A phenylalanine sits on a strand of the sensory transduction regulator from Ruminococcus, and a 94-residue minibinder was modelled with a strand and a helix gathered around its ring. All structures described here were computed, and computation alone decided whether a swap strengthened, weakened or preserved binding.

Target sequence: MENNIEITNKAIAAFREILDKRGISYDLNQNDGNMIRFRTQLPNFEGVTPYVIIHFNEENGALSLALTGIATFVKGGPDLYKLVNDFNADPANFACKMFVEPEGHIDVLTNAIIKKDDVCELIEEYLKINILATDKYYGQIADIIAK

Starting binder: DYSEGILLQRLPKDEDDDDDDDDDERLRVRVRLDNGEETHHFEIIVIVDEDGNLDYDLDGVPGLSEDDKEFIRKVLERNKIDMLDNDQLRKALN

Structure prediction before any mutation:
């Protein structure tokens, strides 16, 4: 059984290979390369291209996948927090949670524990679920924030 | 009682505009901010050039004081990271 560092390094390398093959431009954090950042597109909202951030935690084998900056500089009132609660309570969104982060970003986060190095298919499935859930709720977020 | 925030939307290139700044990104930036006395609610176009510099005009937004404009300029600069593409962001963090 590989330790968390070995599992993490193999998963990172494998996912980078997939991005390279698909021609997807991405960056890594400069210090240790355990965070991958690239843009995605909300299918029903042209021009809405949040960053995907995938962080691999070597200490505990956790994977953190986030769509970031759905809205920024957010100060939430009761209407927004009710929507966030509805998102999180929706059984269809079982693999992701929406948060208003302390810095004022609205992010949609997926966390998982990975114990194997062949997790790319799982990461892609989680990413798909996260994007579709975010896309489903984006119009309501935009109505609250911008109207 | 109300929520505040900023939404970003990248605009498609205008096929009829043969501007020399073809690499510039155009973003629709929708803003709802409360300055303690009233809520400002507006939309601007922000141009992001090749170097990651922001170009926009707040003078066309009705009802903004000079203090409000300065506050909004600071907010847009803090949100610049979300406006940059990967290449621009990599350069900015370099």
């Amino acid at each position: 059984m590989e330790n968390n560092i070995e599992i993490t390094n193999k998963a990172i390398a494998a996912f980078r290979e997939i991005l390279d093959k698909r021609g997807i431009s991405y960056d890594l954090n400069q210090n240790d390369g355990n965070m991958i950042r690239f843009r995605t597109q909300l299918p029903n909202f042209e021009g809405v291209t949040p960053y995907v951030i995938i962080h691999f935690n070597e200490e505990n084998g956790a994977l953190s996948l986030a769509l970031t900056g759905i809205a920024t500089f957010v100060k939430g009132g009761p209407d927004l927090y009710k929507l966030v609660n509805d998102f999180n309570a929706d059984p269809a969104n079982f693999a992701c949670k929406m948060f208003v982060e302390p810095e004022g970003h609205i992010d949609v986060l997926t966390n998982a524990i990975i114990k194997k190095d062949d997790v790319c298919e799982l990461i892609e499935e989680y990413l798909k679920i996260n994007i579709l859930a975010t896309d489903k709720y984006y119009g309501q977020i935009a109505d609250i924030i911008a109207k | 009682d109300y929520s505040e925030g900023i939404l970003l939307q990248r605009l498609p290139k205008d096929e009829d505009d043969d501007d020399d700044d073809d690499d510039d990104e155009r973003l629709r930036v929708r803003v709802r901010l409360d300055n303690g006395e009233e809520t400002h609610h507006f939309e601007i176009i922000v141009i992001v050039d090749e170097d990651g510099n922001l170009d926009y005009d707040l003078d066309g937004v009705p009802g903004l004081s000079e203090d409000d404009k300065e506050f909004i300029r600071k907010v847009l600069e803090r949100n610049k990271i979300d406006m940059l593409d990967n290449d621009q962001l990599r350069k900015a963090l370099n």

That ring was the target's Phe73. The binder's first strand paired with target backbone nearby and reached the helix bearing Ala142 and Ile145, while its later residues lay against the target's Arg39 and Tyr51. Each mutant was compared with the parent, meaning the best design up to that point. Swaps always refer to the binder.

The first mutant was Gln9Lys. In the binder's first strand, Gln9 hydrogen-bonded to the backbone of the target's Glu46 and rested against Gly47. The predicted effect was strongly negative, and no reliable complex emerged. Lysine is longer and charged, so it may have been a poor substitute for a neutral amide bonding to this loop.

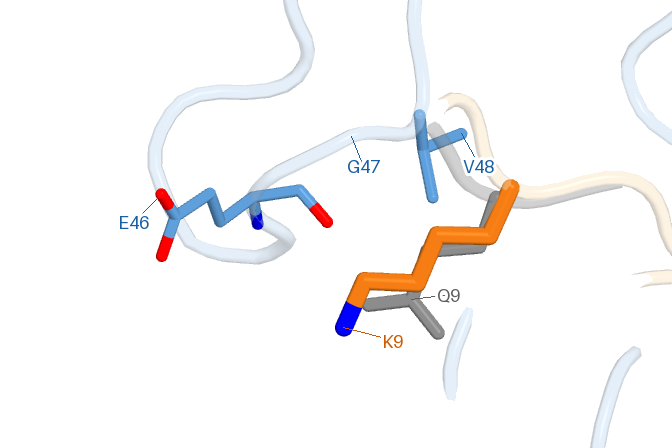
Gln9Lys beside the target's Glu46, Gly47 and Val48, with the old side chain in gray, the new one in orange and target residues in blue. Dashes in these pictures mark polar contacts in a single prediction; the discussion ignores those that don't recur across predictions.

Asp82Phe put an aromatic ring in the binder's first helix. The aspartate had hydrogen-bonded to the target's His105 and, through its backbone, to Arg39. This mutant ranked far worse. It could not be placed with confidence, which left no contacts to explain the result.

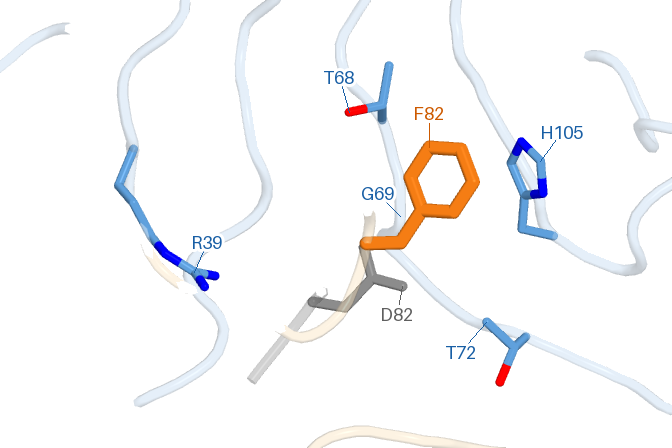
Asp82Phe with the target's Arg39, Thr68, Gly69, Thr72 and His105.

Glu4Ile altered the first strand where Glu4 lay against the target's Lys75 and paired with it backbone to backbone. Predicted binding was about unchanged, and the swap was not kept. Ile4 paired with and packed against the target's Val74 instead, and the binder's Ser3 traded its bonds to Gly77 and Asp79 for one to the Val74 backbone. One arrangement was apparently about as good as the other.

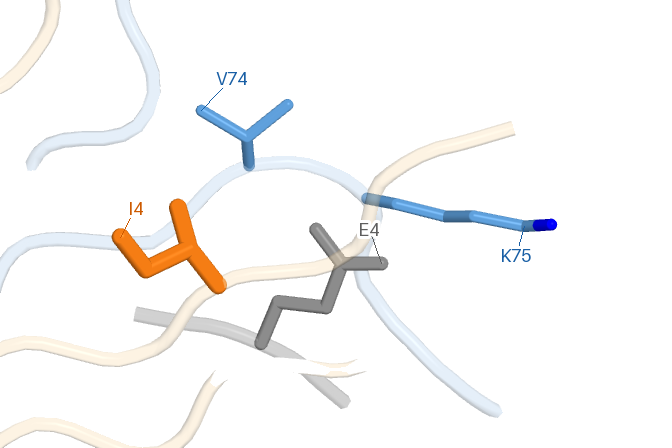
Glu4Ile next to the target's Val74 and Lys75.

Arg78Leu replaced a first-helix arginine that leaned on the target's Phe73. The mutant was expected to be a much weaker binder and had no trustworthy pose. Leucine can pack against a ring too, so the arginine's reach or charge may have been what mattered.

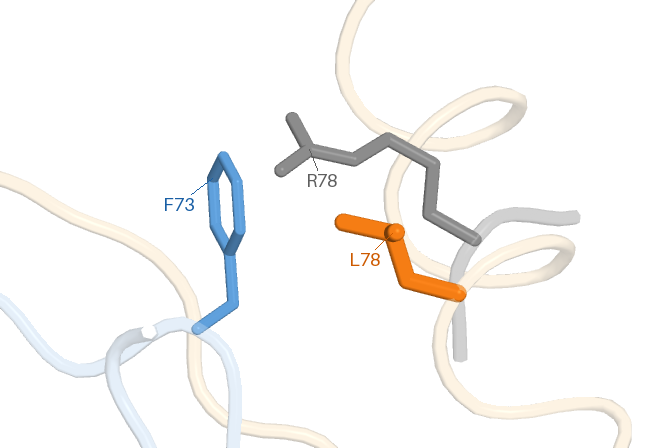
Arg78Leu, laid onto the parent's pose, near the target's Phe73.

Leu84Met lay in the loop between the binder's helices, where the backbone of Leu84 hydrogen-bonded to the target's Arg39 and Tyr51. The swap was expected to reduce affinity. Met84 preserved those bonds, but the binder's Asn86 lost its backbone bond to Tyr51. The branched leucine perhaps held the loop in shape better than a flexible methionine.

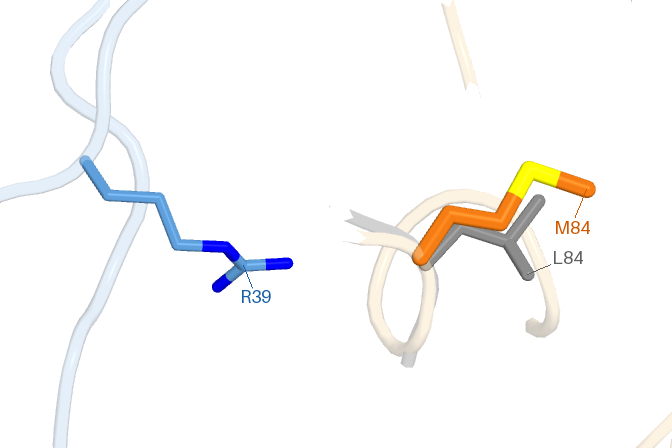
Leu84Met beside the target's Arg39.

Arg78Leu+Asp82Phe+Leu84Met combined swaps at the residues that had met the target's Phe73, His105, Arg39 and Tyr51. It was predicted to bind far worse, and no dependable complex was found. Each swap had been unfavorable alone in this parent, and together they showed no sign of compensating for one another.

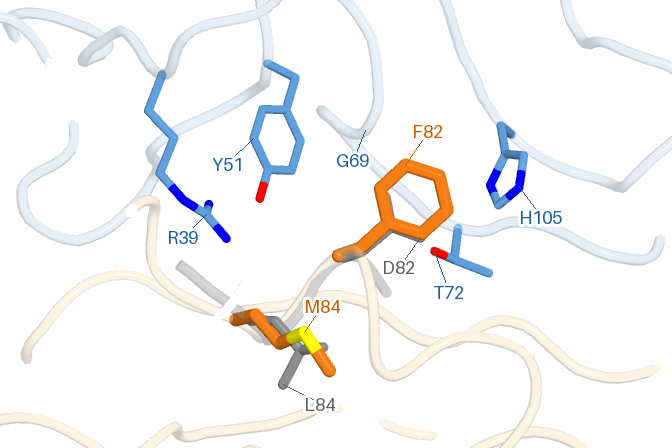
Asp82Phe and Leu84Met with the target's Arg39, Tyr51, Gly69, Thr72 and His105.

Arg10Lys+Met83Leu+Leu89Ile made conservative changes in the first strand and both helices. Arg10 paired with the backbone of the target's Gly47 and sat near the like charge of Arg39, Met83 grazed Arg39, and Leu89 packed against Arg37 and Tyr51. The mutant ranked far below the parent, with its placement uncertain. No single swap could be blamed, but preserving charge and hydrophobicity was evidently not enough.

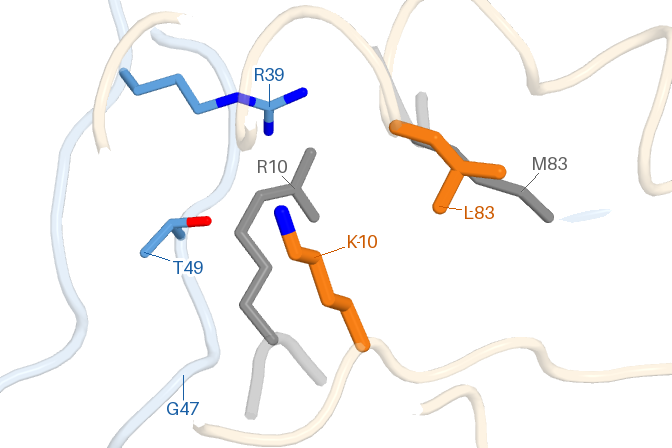
Arg10Lys and Met83Leu, laid onto the parent's pose, near the target's Arg39, Gly47 and Thr49.

Glu43Ser changed a residue in the binder's third strand that had no lasting contact with the target. The predicted effect was negative. Ser43 made no steady contact either, so the interface did not account for the loss, and an effect on the binder's own fold was only a possibility.

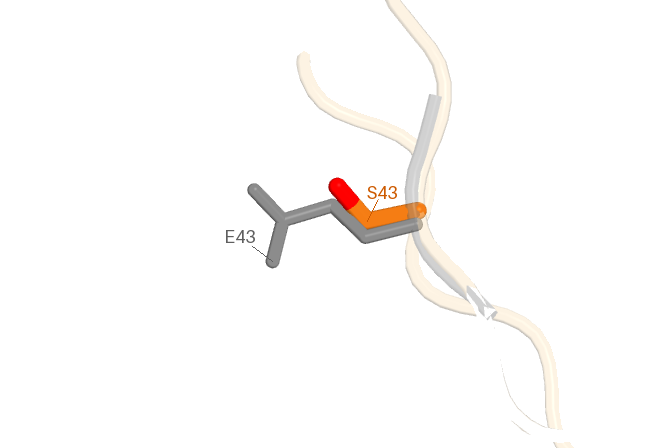
Glu43Ser, with no target residue near enough to draw.

Leu93Glu introduced a charge near the end of the second helix, where leucine brushed the target's Gln30 and Arg37. A large drop in affinity was expected, and the model settled on no reliable pose. Although glutamate might seem a natural partner for Arg37, a nonpolar side chain may have been needed to seat this helix.

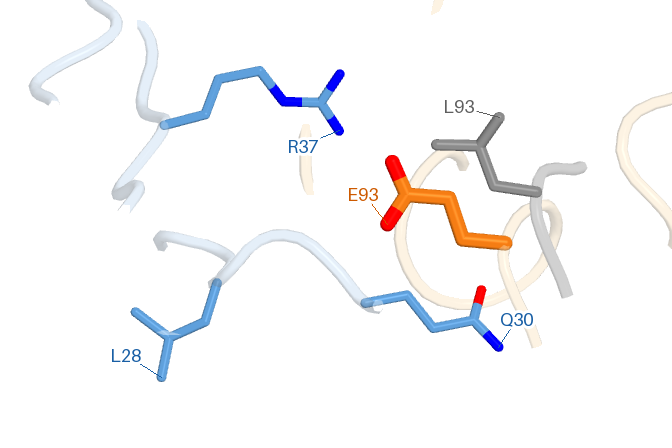
Leu93Glu near the target's Leu28, Gln30 and Arg37.

Glu4Ile+Asn79Ser+Asp85Ser touched the first strand, first helix and following loop. Glu4 had paired with the target's Lys75, Asn79 had hydrogen-bonded to Thr72, and Asp85 had only skimmed Arg39 and Tyr51. The mutant was predicted to bind better and became the parent. Ile4 again paired with Val74, Ser79 made only light contact with Thr72, and the Ser85 backbone gained a hydrogen bond to Tyr51. The binder's Ser3 moved over to the target's Val74 and Lys75. Since Glu4Ile alone had been neutral, the gain probably required at least one of the serines, though neither was tested separately.

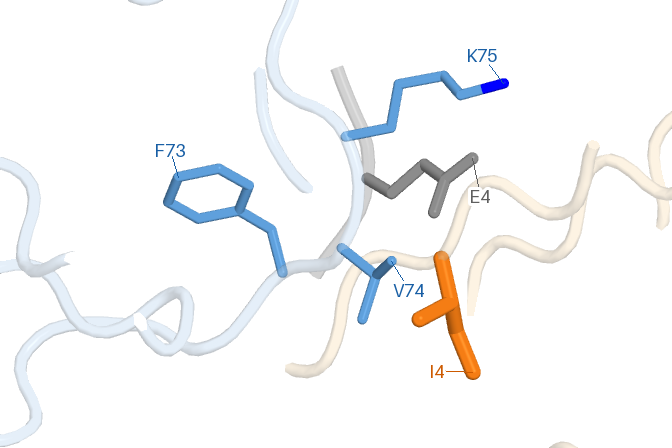
Glu4Ile, from the triple mutant, with the target's Phe73, Val74 and Lys75.

Leu7Val shortened a first-strand side chain that packed against Ala142 and Ile145 in the target's helix. This one ranked worse. Val7 still reached both and also met Ala146, but the binder's Ser3 lost its hold on Val74 and Lys75. Bringing a shorter side chain up to the helix may have pulled the start of the strand out of position.

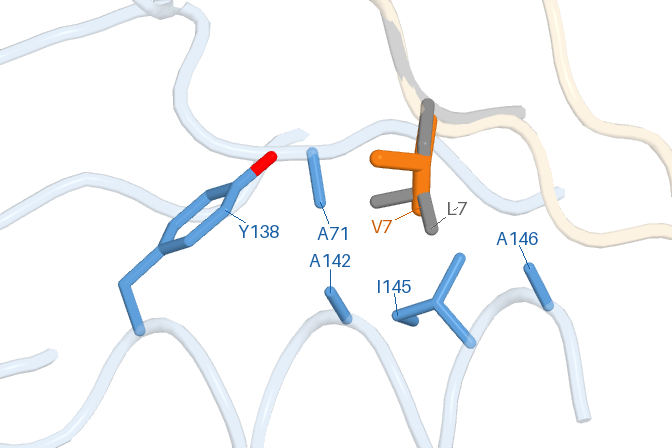
Leu7Val against the target's Ala71, Tyr138, Ala142, Ile145 and Ala146.

Asn86Pro sat at the start of the binder's second helix. Asn86 had hydrogen-bonded to the backbone of the target's Ser25 and, through its own backbone, to Tyr51. The swap was expected to enhance affinity and was carried forward. Pro86 gave up those bonds and packed against Ser25, Tyr26 and Tyr51. Proline is often comfortable in a helix's first turn, where it plausibly stiffened the chain while offering the tyrosines a nonpolar surface.

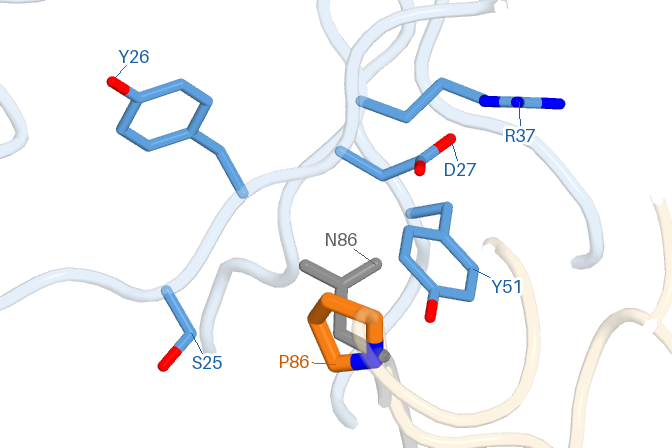
Asn86Pro among the target's Ser25, Tyr26, Asp27, Arg37 and Tyr51.

Asp82Phe was then made in this parent, where the aspartate's only steady contact was a backbone hydrogen bond to the target's Arg39. The predicted effect was positive, and the mutant became the new parent. Phe82 packed against the target's Thr68, Gly69 and His105. The binder's Arg78 also came to rest on Glu103 and His105, and its Ile6 on Thr72. Glycine leaves room for a ring to lie close to a strand, which may explain the fit. The same swap had ranked far worse in the starting design, where Asp82 still bonded to His105. The intervening swaps had presumably made the aspartate dispensable or opened space for the ring.

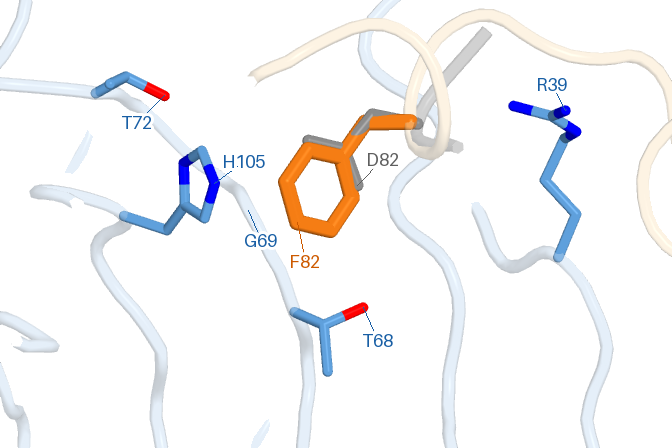
Asp82Phe with the target's Arg39, Thr68, Gly69, Thr72 and His105.

Ile81Pro placed a proline in the first helix, at a residue that only just reached the target's Tyr51. The mutant ranked level with the parent and was not adopted. Pro81 was equally marginal to the interface, and the binder's Leu93 lost its packing against Arg37. This position seemed to contribute little directly.

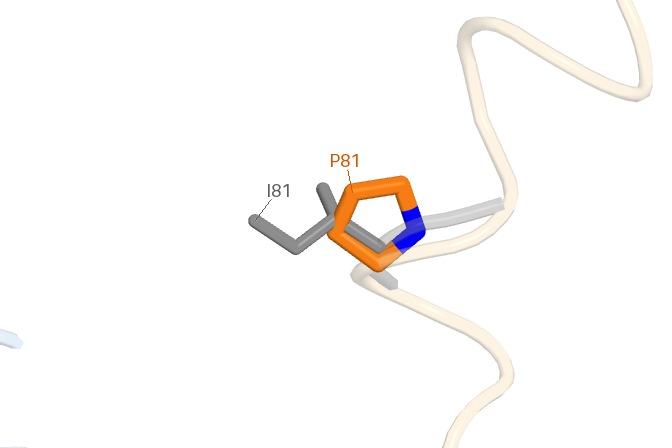
Ile81Pro, with no target residue within drawing range.

Ser3Asp+Leu8Gln+Gln9Lys reworked the first strand. Ser3 had rested on the target's Lys75, Leu8 had lightly touched Gly47, Val48 and Tyr138, and Gln9 had bonded to the Glu46 backbone. The result was expected to be a weaker binder. Asp3 added a hydrogen bond to the Lys75 backbone and Gln8 stayed peripheral, while Lys9 lay against Glu46 and Gly47 without the glutamine's bond. The binder's Leu7 also lost its packing on Tyr138, and its Arg10 on Gly47. Gln9Lys was a reasonable suspect given its earlier showing, but the swaps could not be separated here.

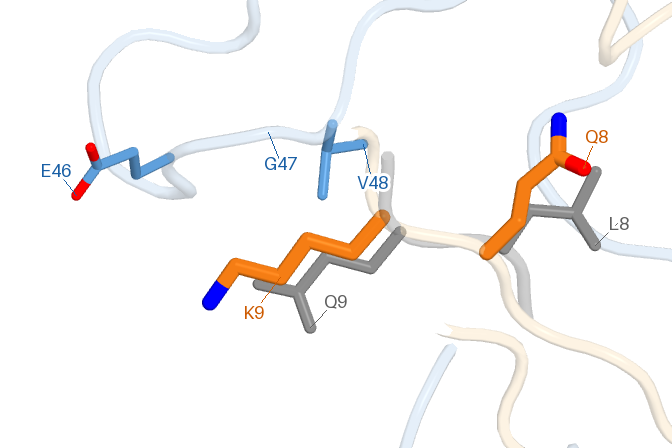
Gln9Lys and Leu8Gln beside the target's Glu46, Gly47 and Val48.

The best design overall was therefore Glu4Ile+Asn79Ser+Asp82Phe+Asp85Ser+Asn86Pro. It ranked far better than the start, and its interface was predicted with confidence.

Final binder: DYSIGILLQRLPKDEDDDDDDDDDERLRVRVRLDNGEETHHFEIIVIVDEDGNLDYDLDGVPGLSEDDKEFIRKVLERSKIFMLSPDQLRKALN

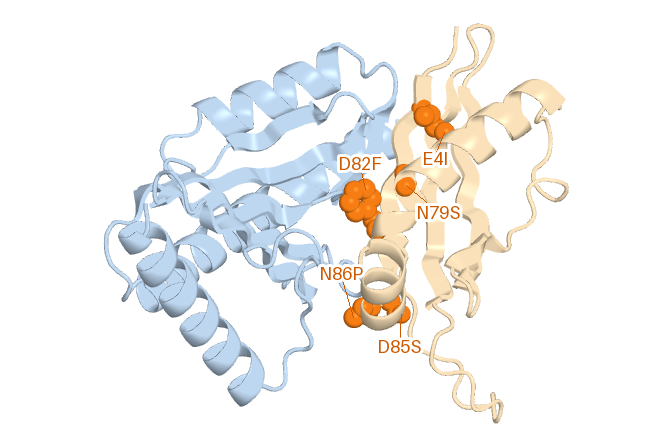
The whole final complex, with the target in pale blue, the binder in pale orange and the side chains that differ from the start as orange spheres.

For this target, the predictions favor a binder strand whose backbone pairs with the target's Val74 and Thr72 through positions 4 and 6, and with Gly47 through position 10. Position 4 accepts glutamate or isoleucine. Position 7 prefers leucine to valine for the nonpolar patch of Ala71, Tyr138, Ala142 and Ile145, and position 9 prefers glutamine to lysine for bonding to the Glu46 backbone.

On the helical side, they favor a long, positive arginine at binder position 78, which finally formed a salt bridge with the target's Glu103 rather than leaning on Phe73. Phenylalanine at 82 suits the surface of Thr68, Gly69 and His105, but did so only with the other retained swaps present, including the serines at 79 and 85. Leucine at 84 and serine at 85 supply backbone bonds in the region of the target's Arg39 and Tyr51, and proline at 86 begins a helix whose leucines at 89 and 93 cover Tyr51 and Arg37.

The models argue against leucine at binder position 78, methionine at 84, glutamate at 93 and serine at 43, even though that last position lies away from the target. They also suggest that a swap rejected in one parent deserves another look once its neighbors have changed.